# Mutating a nanobody against a molybdopterin oxidoreductase

The surface this nanobody covered, on a molybdopterin oxidoreductase from Chloroflexota, took in part of a helix, neighbouring strands and an adjoining loop. It combined nonpolar leucine, valine and methionine side chains with charged groups of both signs.

Target sequence: MSEQRHFICITCPVGCAIDALVEGDELLEIKGHACNRGIAFIREELSAPKRMLTTTVRVEKGELPLVPVRSAEALPKEALLKVASLLRRVVLEAPISEHQLVMGDVLHTGVDIITSRAVSRSEN

Starting nanobody: EVQLVESGGGVVQPGGSLRLSCAASGFSIGNLTVYWYRQAAGIERELIASINSNGGKQYVDSVKGRFTISRDNSENTMYLQMNSLRAEDTGLYYCATLYESDELFRNVWGQGTLVTVSS

The two are predicted to dock like this:
């Protein structure tokens, strides 16, 4: 399904506004000022590699000391280490539900981090 | 101290409405995503709605179109408007957020407010 996307070119001080019609990561049409640098910028933005994040976060009072978490969608590849670093600072208290929201809109990516399984409260 | 306190629960007939409130104290919710969960007897808590710091809202399918989450940052309070209530909406409703203190992010939960939908 195609969609209209709006970009601001950051390759020069002019900051051209560019409207692009895209389908997936394919550029179908460009409207607005589009110099060679602006076109290259759009193609790089559309093809930027994205990866799913999977890792663990600490759990207190749980039957397990860690719970697996994942990104709800693929994240920009360059954000993976930053998001993982942020998640190392998270401590959740059991009980933990499967698909529990851990952190919303991480680093303004629009992507949420959720748990991949439940962890029951321990009796210690 | 850091707290979330829910209020507004009660007994209501099917098709009725309730408005829940979640008041935060000891911290500001202004830059945080805030969540509503519910827990029916014998079941794990489930996320039902969230609202991020920019006002973006998400809902699970079972409540879409019936429940509306909102926030009032000047009152440091989040709300859940529940319309067209059904028996299966009965449960304990919690608000929650992820709060940063010192070096760690920790979940903060309210004590819950009970909603009973019965004829």
């Amino acid at each position: 399904m195609s969609e209209q996307r709006h970009f601001i070119c950051i390759t020069c001080p002019v900051g051209c506004a560019i409207d692009a019609l895209v389908e997936g990561d394919e550029l179908l049409e460009i409207k607005g000022h589009a110099c060679n640098r602006g076109i290259a910028f759009i193609r790089e933005e559309l093809s930027a590699p994205k990866r799913m994040l999977t890792t663990t976060v600490r759990v207190e009072k749980g039957e397990l000391p860690l719970v697996p978490v994942r990104s709800a969608e693929a994240l920009p590849k360059e954000a993976l280490l930053k998001v993982a670093s942020l998640l190392r600072r998270v401590v959740l208290e059991a009980p933990i539900s499967e698909h529990q929201l851990v952190m919303g809109d991480v680093l303004h990516t629009g992507v949420d981090i959720i748990t991949s399984r439940a962890v029951s409260r321990s009796e210690n | 101290e850091v707290q979330l306190v829910e209020s507004g629960g009660g007994v209501v007939q099917p098709g009725g409405s309730l408005r829940l409130s979640c008041a935060a104290s000891g911290f500001s919710i202004g830059n945080l995503t805030v969540y509503w969960y519910r827990q029916a007897a014998g079941i794990e808590r489930e996320l039902i709605a969230s609202i991020n710091s920019n006002g973006g809202k998400q809902y699970v399918d079972s409540v879409k179109g019936r429940f509306t989450i909102s926030r009032d940052n000047s009152e440091n309070t989040m709300y859940l408007q529940m319309n067209s209530l059904r028996a299966e909406d009965t449960g304990l409703y919690y608000c929650a957020t992820l709060y940063e203190s010192d070096e760690l992010f920790r979940n903060v939960w309210g004590q819950g407010t009970l909603v009973t939908v019965s004829s």

Residues are numbered sequentially along each chain, not by an antibody scheme. At the start, the nanobody's third binding loop, CDR3, lay along target Arg89 to Glu93, while its CDR1 Tyr35 and framework Leu47 rested against target Leu101. A script chose the mutations, making each variant from the best design so far, the incumbent. All structures and changes in binding here came from computation, not experiment.

1. Changing leucine 104 to phenylalanine and phenylalanine 105 to tryptophan, both in CDR3, gave a poorer predicted binder. Leu104 had leaned on target Arg89 and Val91, while Phe105 had nestled among target Leu86, Arg89, Val90 and Met103. The larger rings may have crowded this patch, but the variant could not be placed reliably.

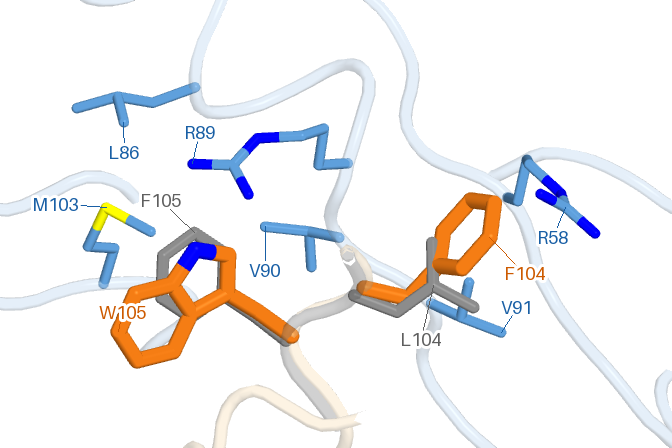
Leucine 104 to phenylalanine and phenylalanine 105 to tryptophan, with old side chains gray, new ones orange and target residues, including Arg89 and Val91, blue. Throughout, dashed lines are the polar contacts of just the one model drawn; some don't hold up in repeat predictions, and the text doesn't count them.

2. Phenylalanine 105 to tryptophan with arginine 106 to isoleucine brought a large predicted loss. Arg106, in CDR3, had formed a salt bridge with target Glu60 and lain against Val91. Isoleucine cannot supply that charge pairing, though without a dependable pose its effect could not be separated from the tryptophan's.

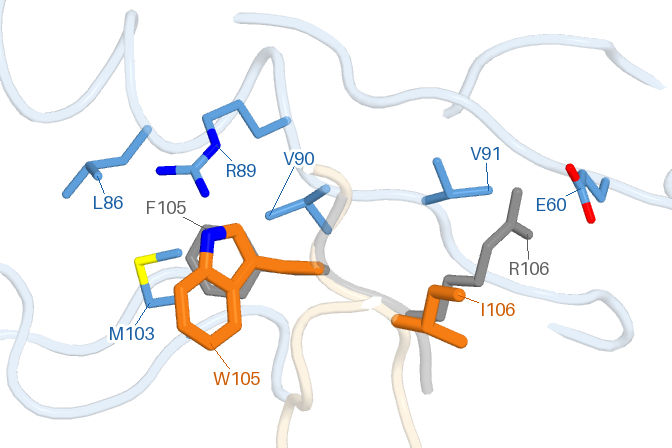
Phenylalanine 105 to tryptophan and arginine 106 to isoleucine, near target Glu60, Arg89 and Val91.

3. A CDR3 variant combining leucine 98 to isoleucine with leucine 104 to phenylalanine underperformed in silico. Leu98 had touched target Val90 and Met103, and Leu104 target Arg89 and Val91. Both replacements stayed nonpolar, yet no convincing complex emerged, suggesting that shape mattered too.

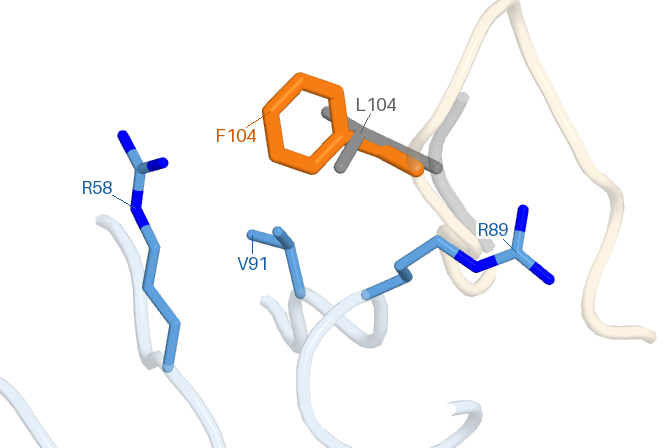
Leucine 104 to phenylalanine, beside target Arg58, Arg89 and Val91.

4. Tyrosine 35 to aspartate in CDR1, together with arginine 106 to methionine, was predicted to be strongly deleterious. The new arrangement was uncertain, but a short acid replaced the ring that had covered target Leu101, and the positive partner of target Glu60 disappeared. Either could have been costly.

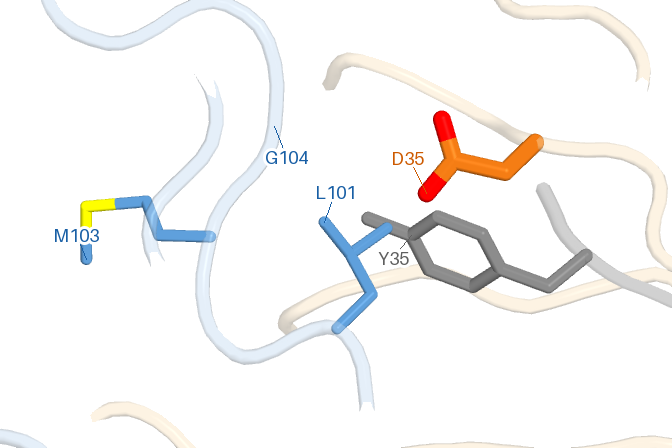
Tyrosine 35 to aspartate, with target Leu101, Met103 and Gly104.

5. Leucine 98 to isoleucine plus aspartate 102 to glutamate, both in CDR3, was predicted to be neutral, and the incumbent stayed. Ile98 only grazed target Val102 and Met103, and neither acid at binder position 102 held a lasting contact. This tolerance of isoleucine pointed to Phe104 as the likelier problem in variant 3.

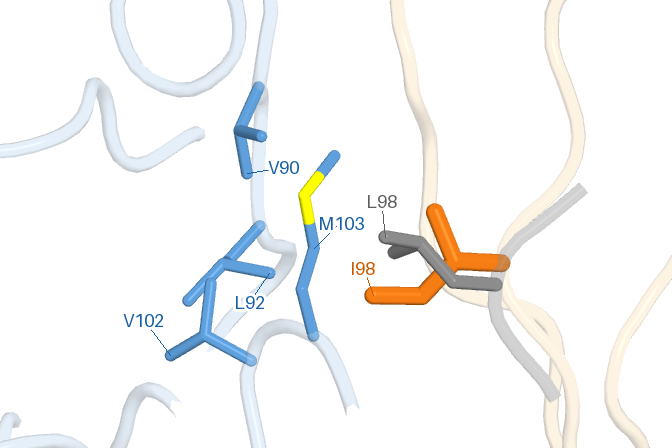
Leucine 98 to isoleucine, among target Val90, Val102 and Met103.

6. With asparagine 107 to histidine in CDR3, the variant outperformed the incumbent in silico and replaced it. Asn107 had contacted target Leu92 and hydrogen-bonded to the Glu93 backbone. His107 instead lay against target Val102 and bonded to its backbone, a dual role that plausibly suited a polar ring. Framework Glu44 also gained a hydrogen bond to target Ser97.

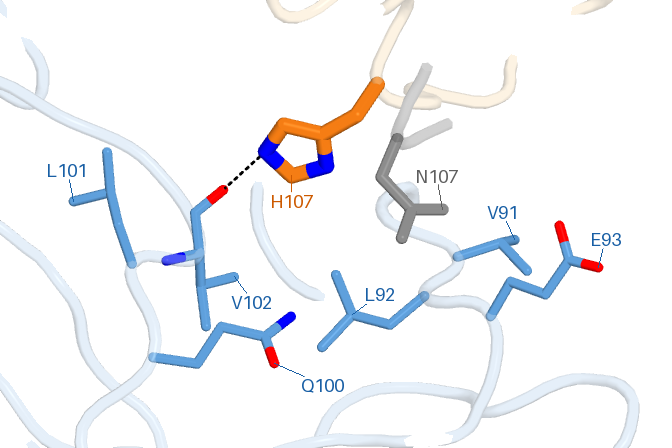
Asparagine 107 to histidine, near target Leu92, Glu93 and Val102.

7. Serine 101 to alanine and phenylalanine 105 to leucine left predicted binding about unchanged and were not kept. CDR3 position 101 had no persistent target contact either way. Leu105 preserved the backbone hydrogen bonds to target Arg89 and Val91 but no longer reached Leu86. Elsewhere, binder Asn52 met target His108, while binder Leu104 left target Arg89.

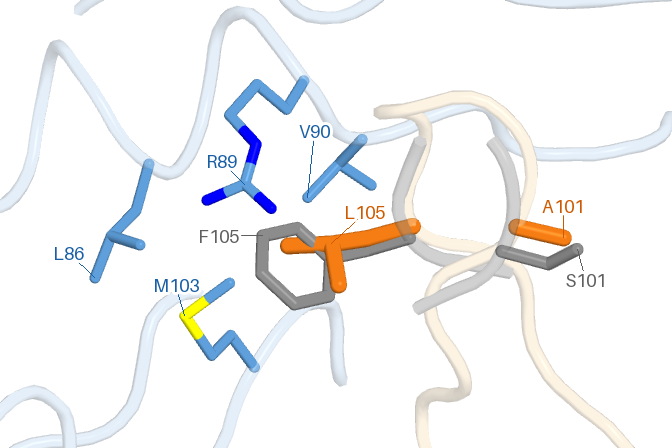
Serine 101 to alanine and phenylalanine 105 to leucine, with target Leu86, Arg89 and Val90.

8. Threonine 33 to aspartate in CDR1 and leucine 104 to glutamate produced a predicted gain, and both were carried forward. Glu104 kept the contact with target Val91 and traded Arg89 for a salbridge partner, target Arg58. That pairing probably outweighed two apparent costs: Asp33, replacing a disengaged threonine, sat near the like charge of target Asp105, and binder Tyr35 lost a hydrogen bond to the target's Gly104 backbone.

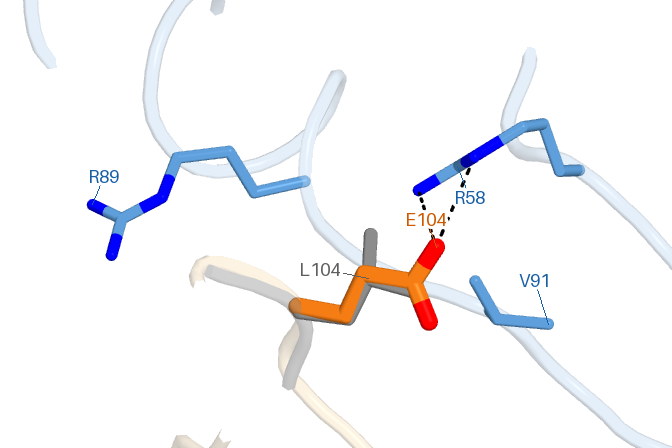
Leucine 104 to glutamate, beside target Arg58, Arg89 and Val91.

9. On its own, glutamate 104 to methionine made a much poorer predicted binder. Methionine lay against target Arg89 and Val91, as leucine once had, but gave up the salt bridge to Arg58. Nonpolar contact was apparently no substitute for negative charge here.

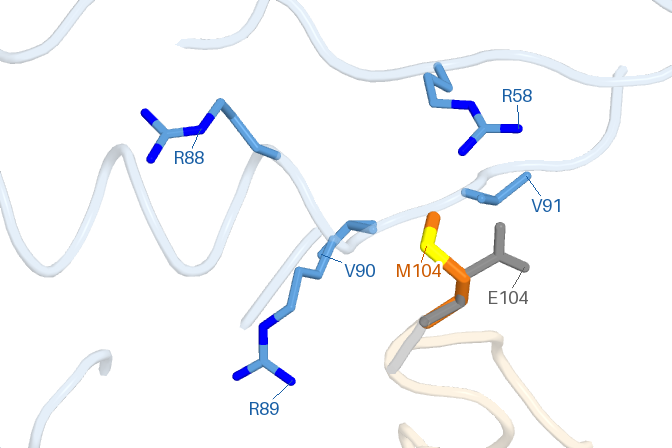
Glutamate 104 to methionine, near target Arg58, Arg89 and Val91.

10. Glutamate 103 to glycine with glutamate 104 to leucine was expected to hurt. Glu103, in CDR3, had made a backbone hydrogen bond to target Arg89, which glycine merely brushed. Leu104 contacted target Arg89 and Val91 without bridging to Arg58, consistent with the preceding loss.

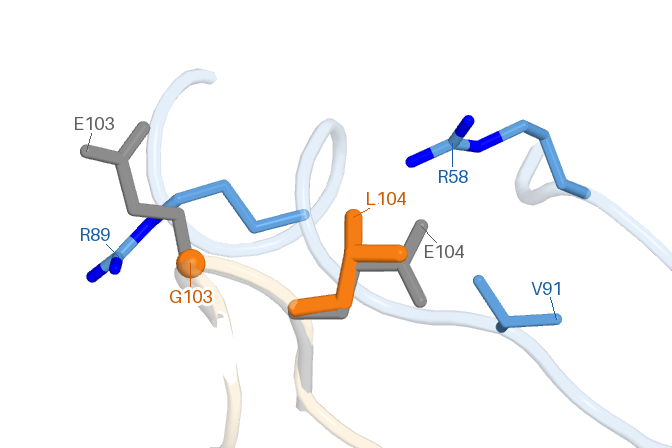
Glutamate 103 to glycine and glutamate 104 to leucine, with target Arg58, Arg89 and Val91.

11. A large predicted loss followed leucine 98 to phenylalanine and glutamate 104 to glutamine. Leu98 had rested on target Met103, where a ring might have been too bulky, and glutamine lacked the charge that paired with target Arg58. No trustworthy pose was available to distinguish these explanations.

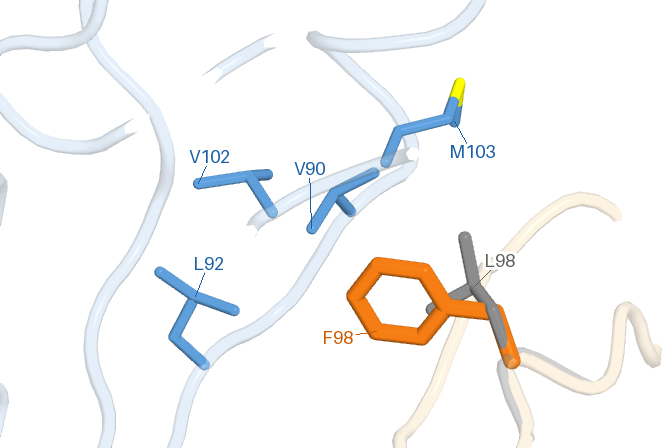
Leucine 98 to phenylalanine, laid onto the earlier design's pose near target Val90, Val102 and Met103.

12. Arginine 106 to tyrosine, alone, underperformed badly in silico. Arginine had offered a long stem to target Val91 and a positive tip to Glu60. The variant's position on the target was unresolved, but a rigid, neutral ring seemed unlikely to do both jobs.

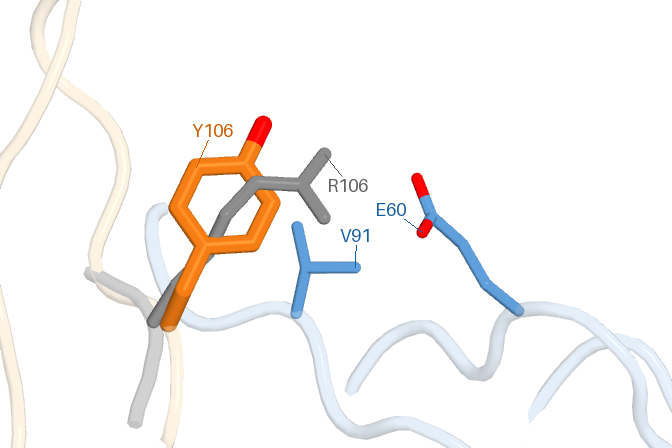
Arginine 106 to tyrosine, beside target Glu60 and Val91.

13. Pairing glutamate 103 to glycine with phenylalanine 105 to leucine was predicted to be deleterious. Position 103 lost its hydrogen bond to target Arg89, and Leu105 kept its backbone bonds but fell short of target Leu86. New contacts, from binder Tyr37 to target Leu101 and binder Asn52 to target His108, apparently did not compensate.

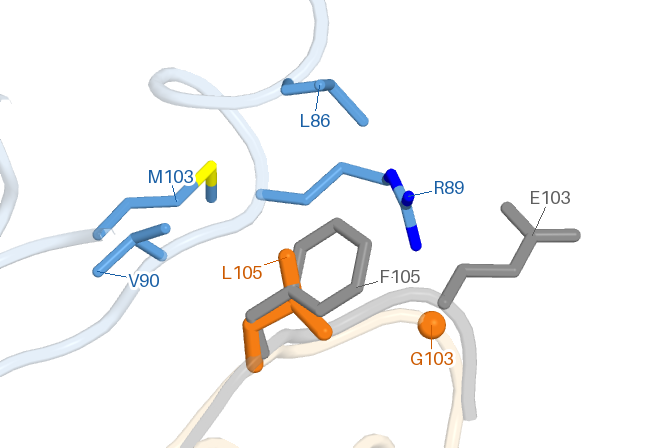
Glutamate 103 to glycine and phenylalanine 105 to leucine, near target Leu86, Arg89 and Val90.

14. Shortening glutamate 100 to aspartate in CDR3 was expected to hurt severely. Glu100 had formed a salt bridge with target Arg89, and the variant yielded no reliable complex. Because aspartate keeps the charge but is one carbon shorter, reach was probably important.

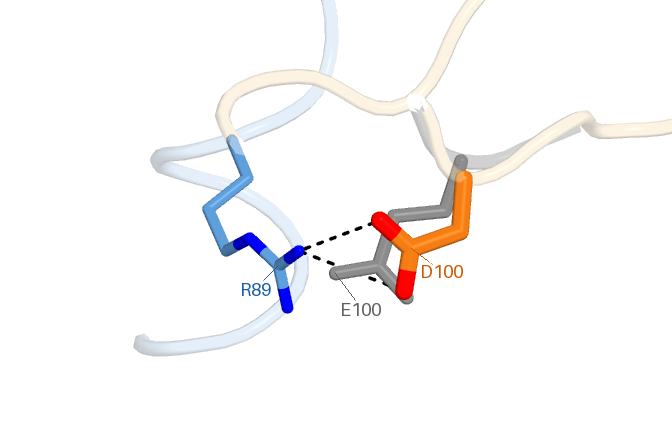
Glutamate 100 to aspartate, with target Arg89.

15. Tyrosine 35 to tryptophan and histidine 107 to phenylalanine gave a far poorer predicted binder. Tryptophan enlarged the ring that had met target Leu101, while phenylalanine lacked the nitrogens that let histidine bond to the target's Val102 backbone. With the placement uncertain, neither could be singled out.

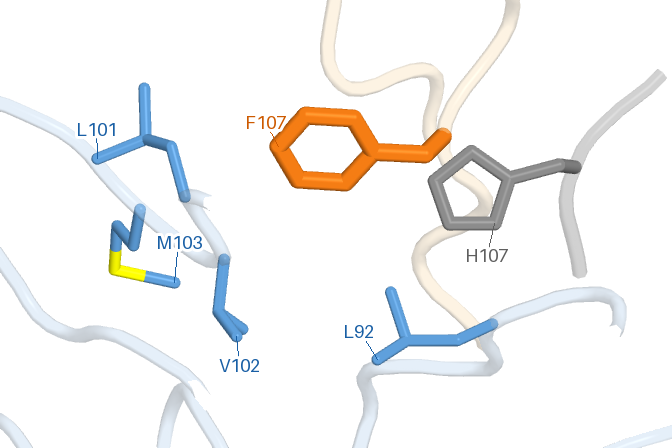
Histidine 107 to phenylalanine, among target Leu92, Leu101 and Val102.

16. Phenylalanine 105 to leucine, this time alone, was a predicted loss. The backbone bonds to target Arg89 and Val91 survived, but the Leu86 contact went. Binder Glu103 also lost its bond to target Arg89, although binder Tyr35 regained its bond to target Gly104. The ring seemed to fill this site better, though the neutral variant 7 suggested that its advantage depended on the surrounding sequence.

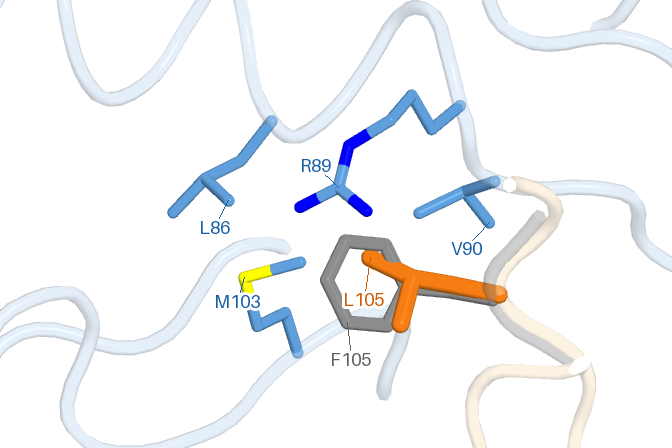
Phenylalanine 105 to leucine, with target Leu86, Arg89, Val90 and Met103.

17. Tyrosine 35 to arginine, with serine 53 to isoleucine in CDR2, underperformed by a wide margin in silico. Tyr35 had leaned on target Leu101, whereas Ser53 had scarcely reached target His108. A charge beside the nonpolar leucine was a plausible cause, but no dependable structure supported it.

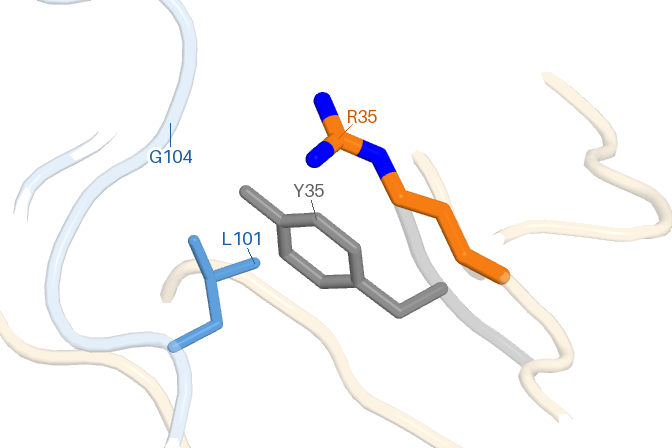
Tyrosine 35 to arginine, near target Leu101 and Gly104.

18. Serine 53 to aspartate and asparagine 54 to serine, both in CDR2, were predicted to be beneficial, and the variant became the incumbent. Both positions only skimmed target His108, before and after, so their contacts did not explain the gain.

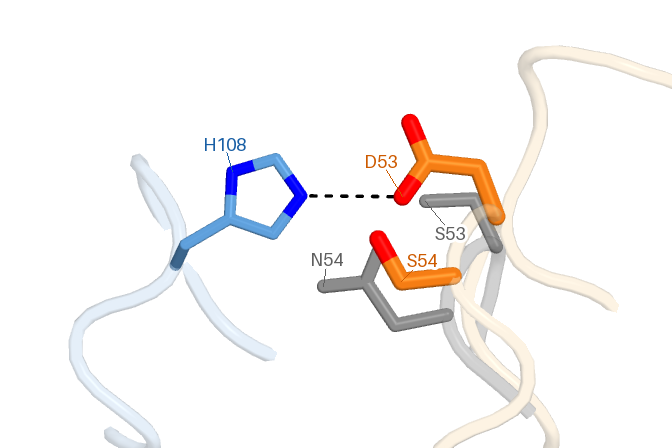
Serine 53 to aspartate and asparagine 54 to serine, beside target His108.

Variant 18 was the best overall, carrying Asp33, Asp53, Ser54, Glu104 and His107 in place of the starting residues. It was a far better predicted binder than the original, with an interface modelled at moderate confidence.

Final nanobody: EVQLVESGGGVVQPGGSLRLSCAASGFSIGNLDVYWYRQAAGIERELIASINDSGGKQYVDSVKGRFTISRDNSENTMYLQMNSLRAEDTGLYYCATLYESDEEFRHVWGQGTLVTVSS

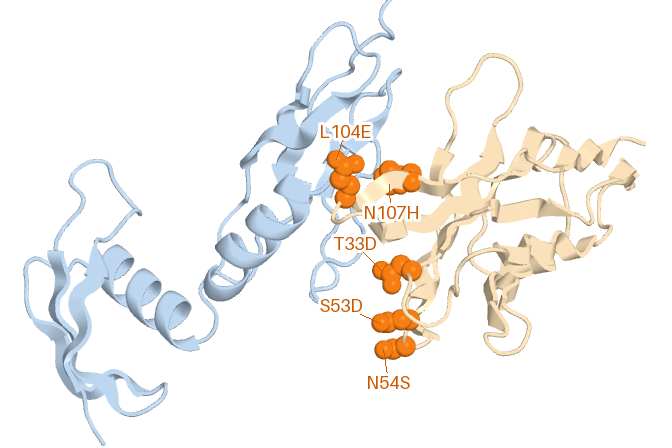
The whole final complex, with the target pale blue, the nanobody pale orange and side chains that differ from the start as orange spheres.

Against this target, the predictions favored a CDR3 that paired its backbone with target Arg89 and Val91 and matched the nearby charges: binder Glu100 with target Arg89, binder Glu104 with target Arg58, and binder Arg106 with target Glu60. Single mutations at each of these binder positions caused large predicted losses, even when aspartate preserved the charge at 100.

Around those salt bridges, they favored phenylalanine at 105 to reach target Leu86, an aliphatic side chain at 98 beside target Met103, and histidine at 107 to engage target Val102. Tyrosine at 35, against target Leu101, looked worth keeping, though it was never changed alone, and the binder's Asp33, Asp53 and Ser54 were likewise supported only in combinations. The changes to avoid were neutralizing or shortening the salt-bridging side chains and, on the weaker evidence of paired mutations, putting a charge at 35 or bulkier rings at 35, 98, 104 or 105.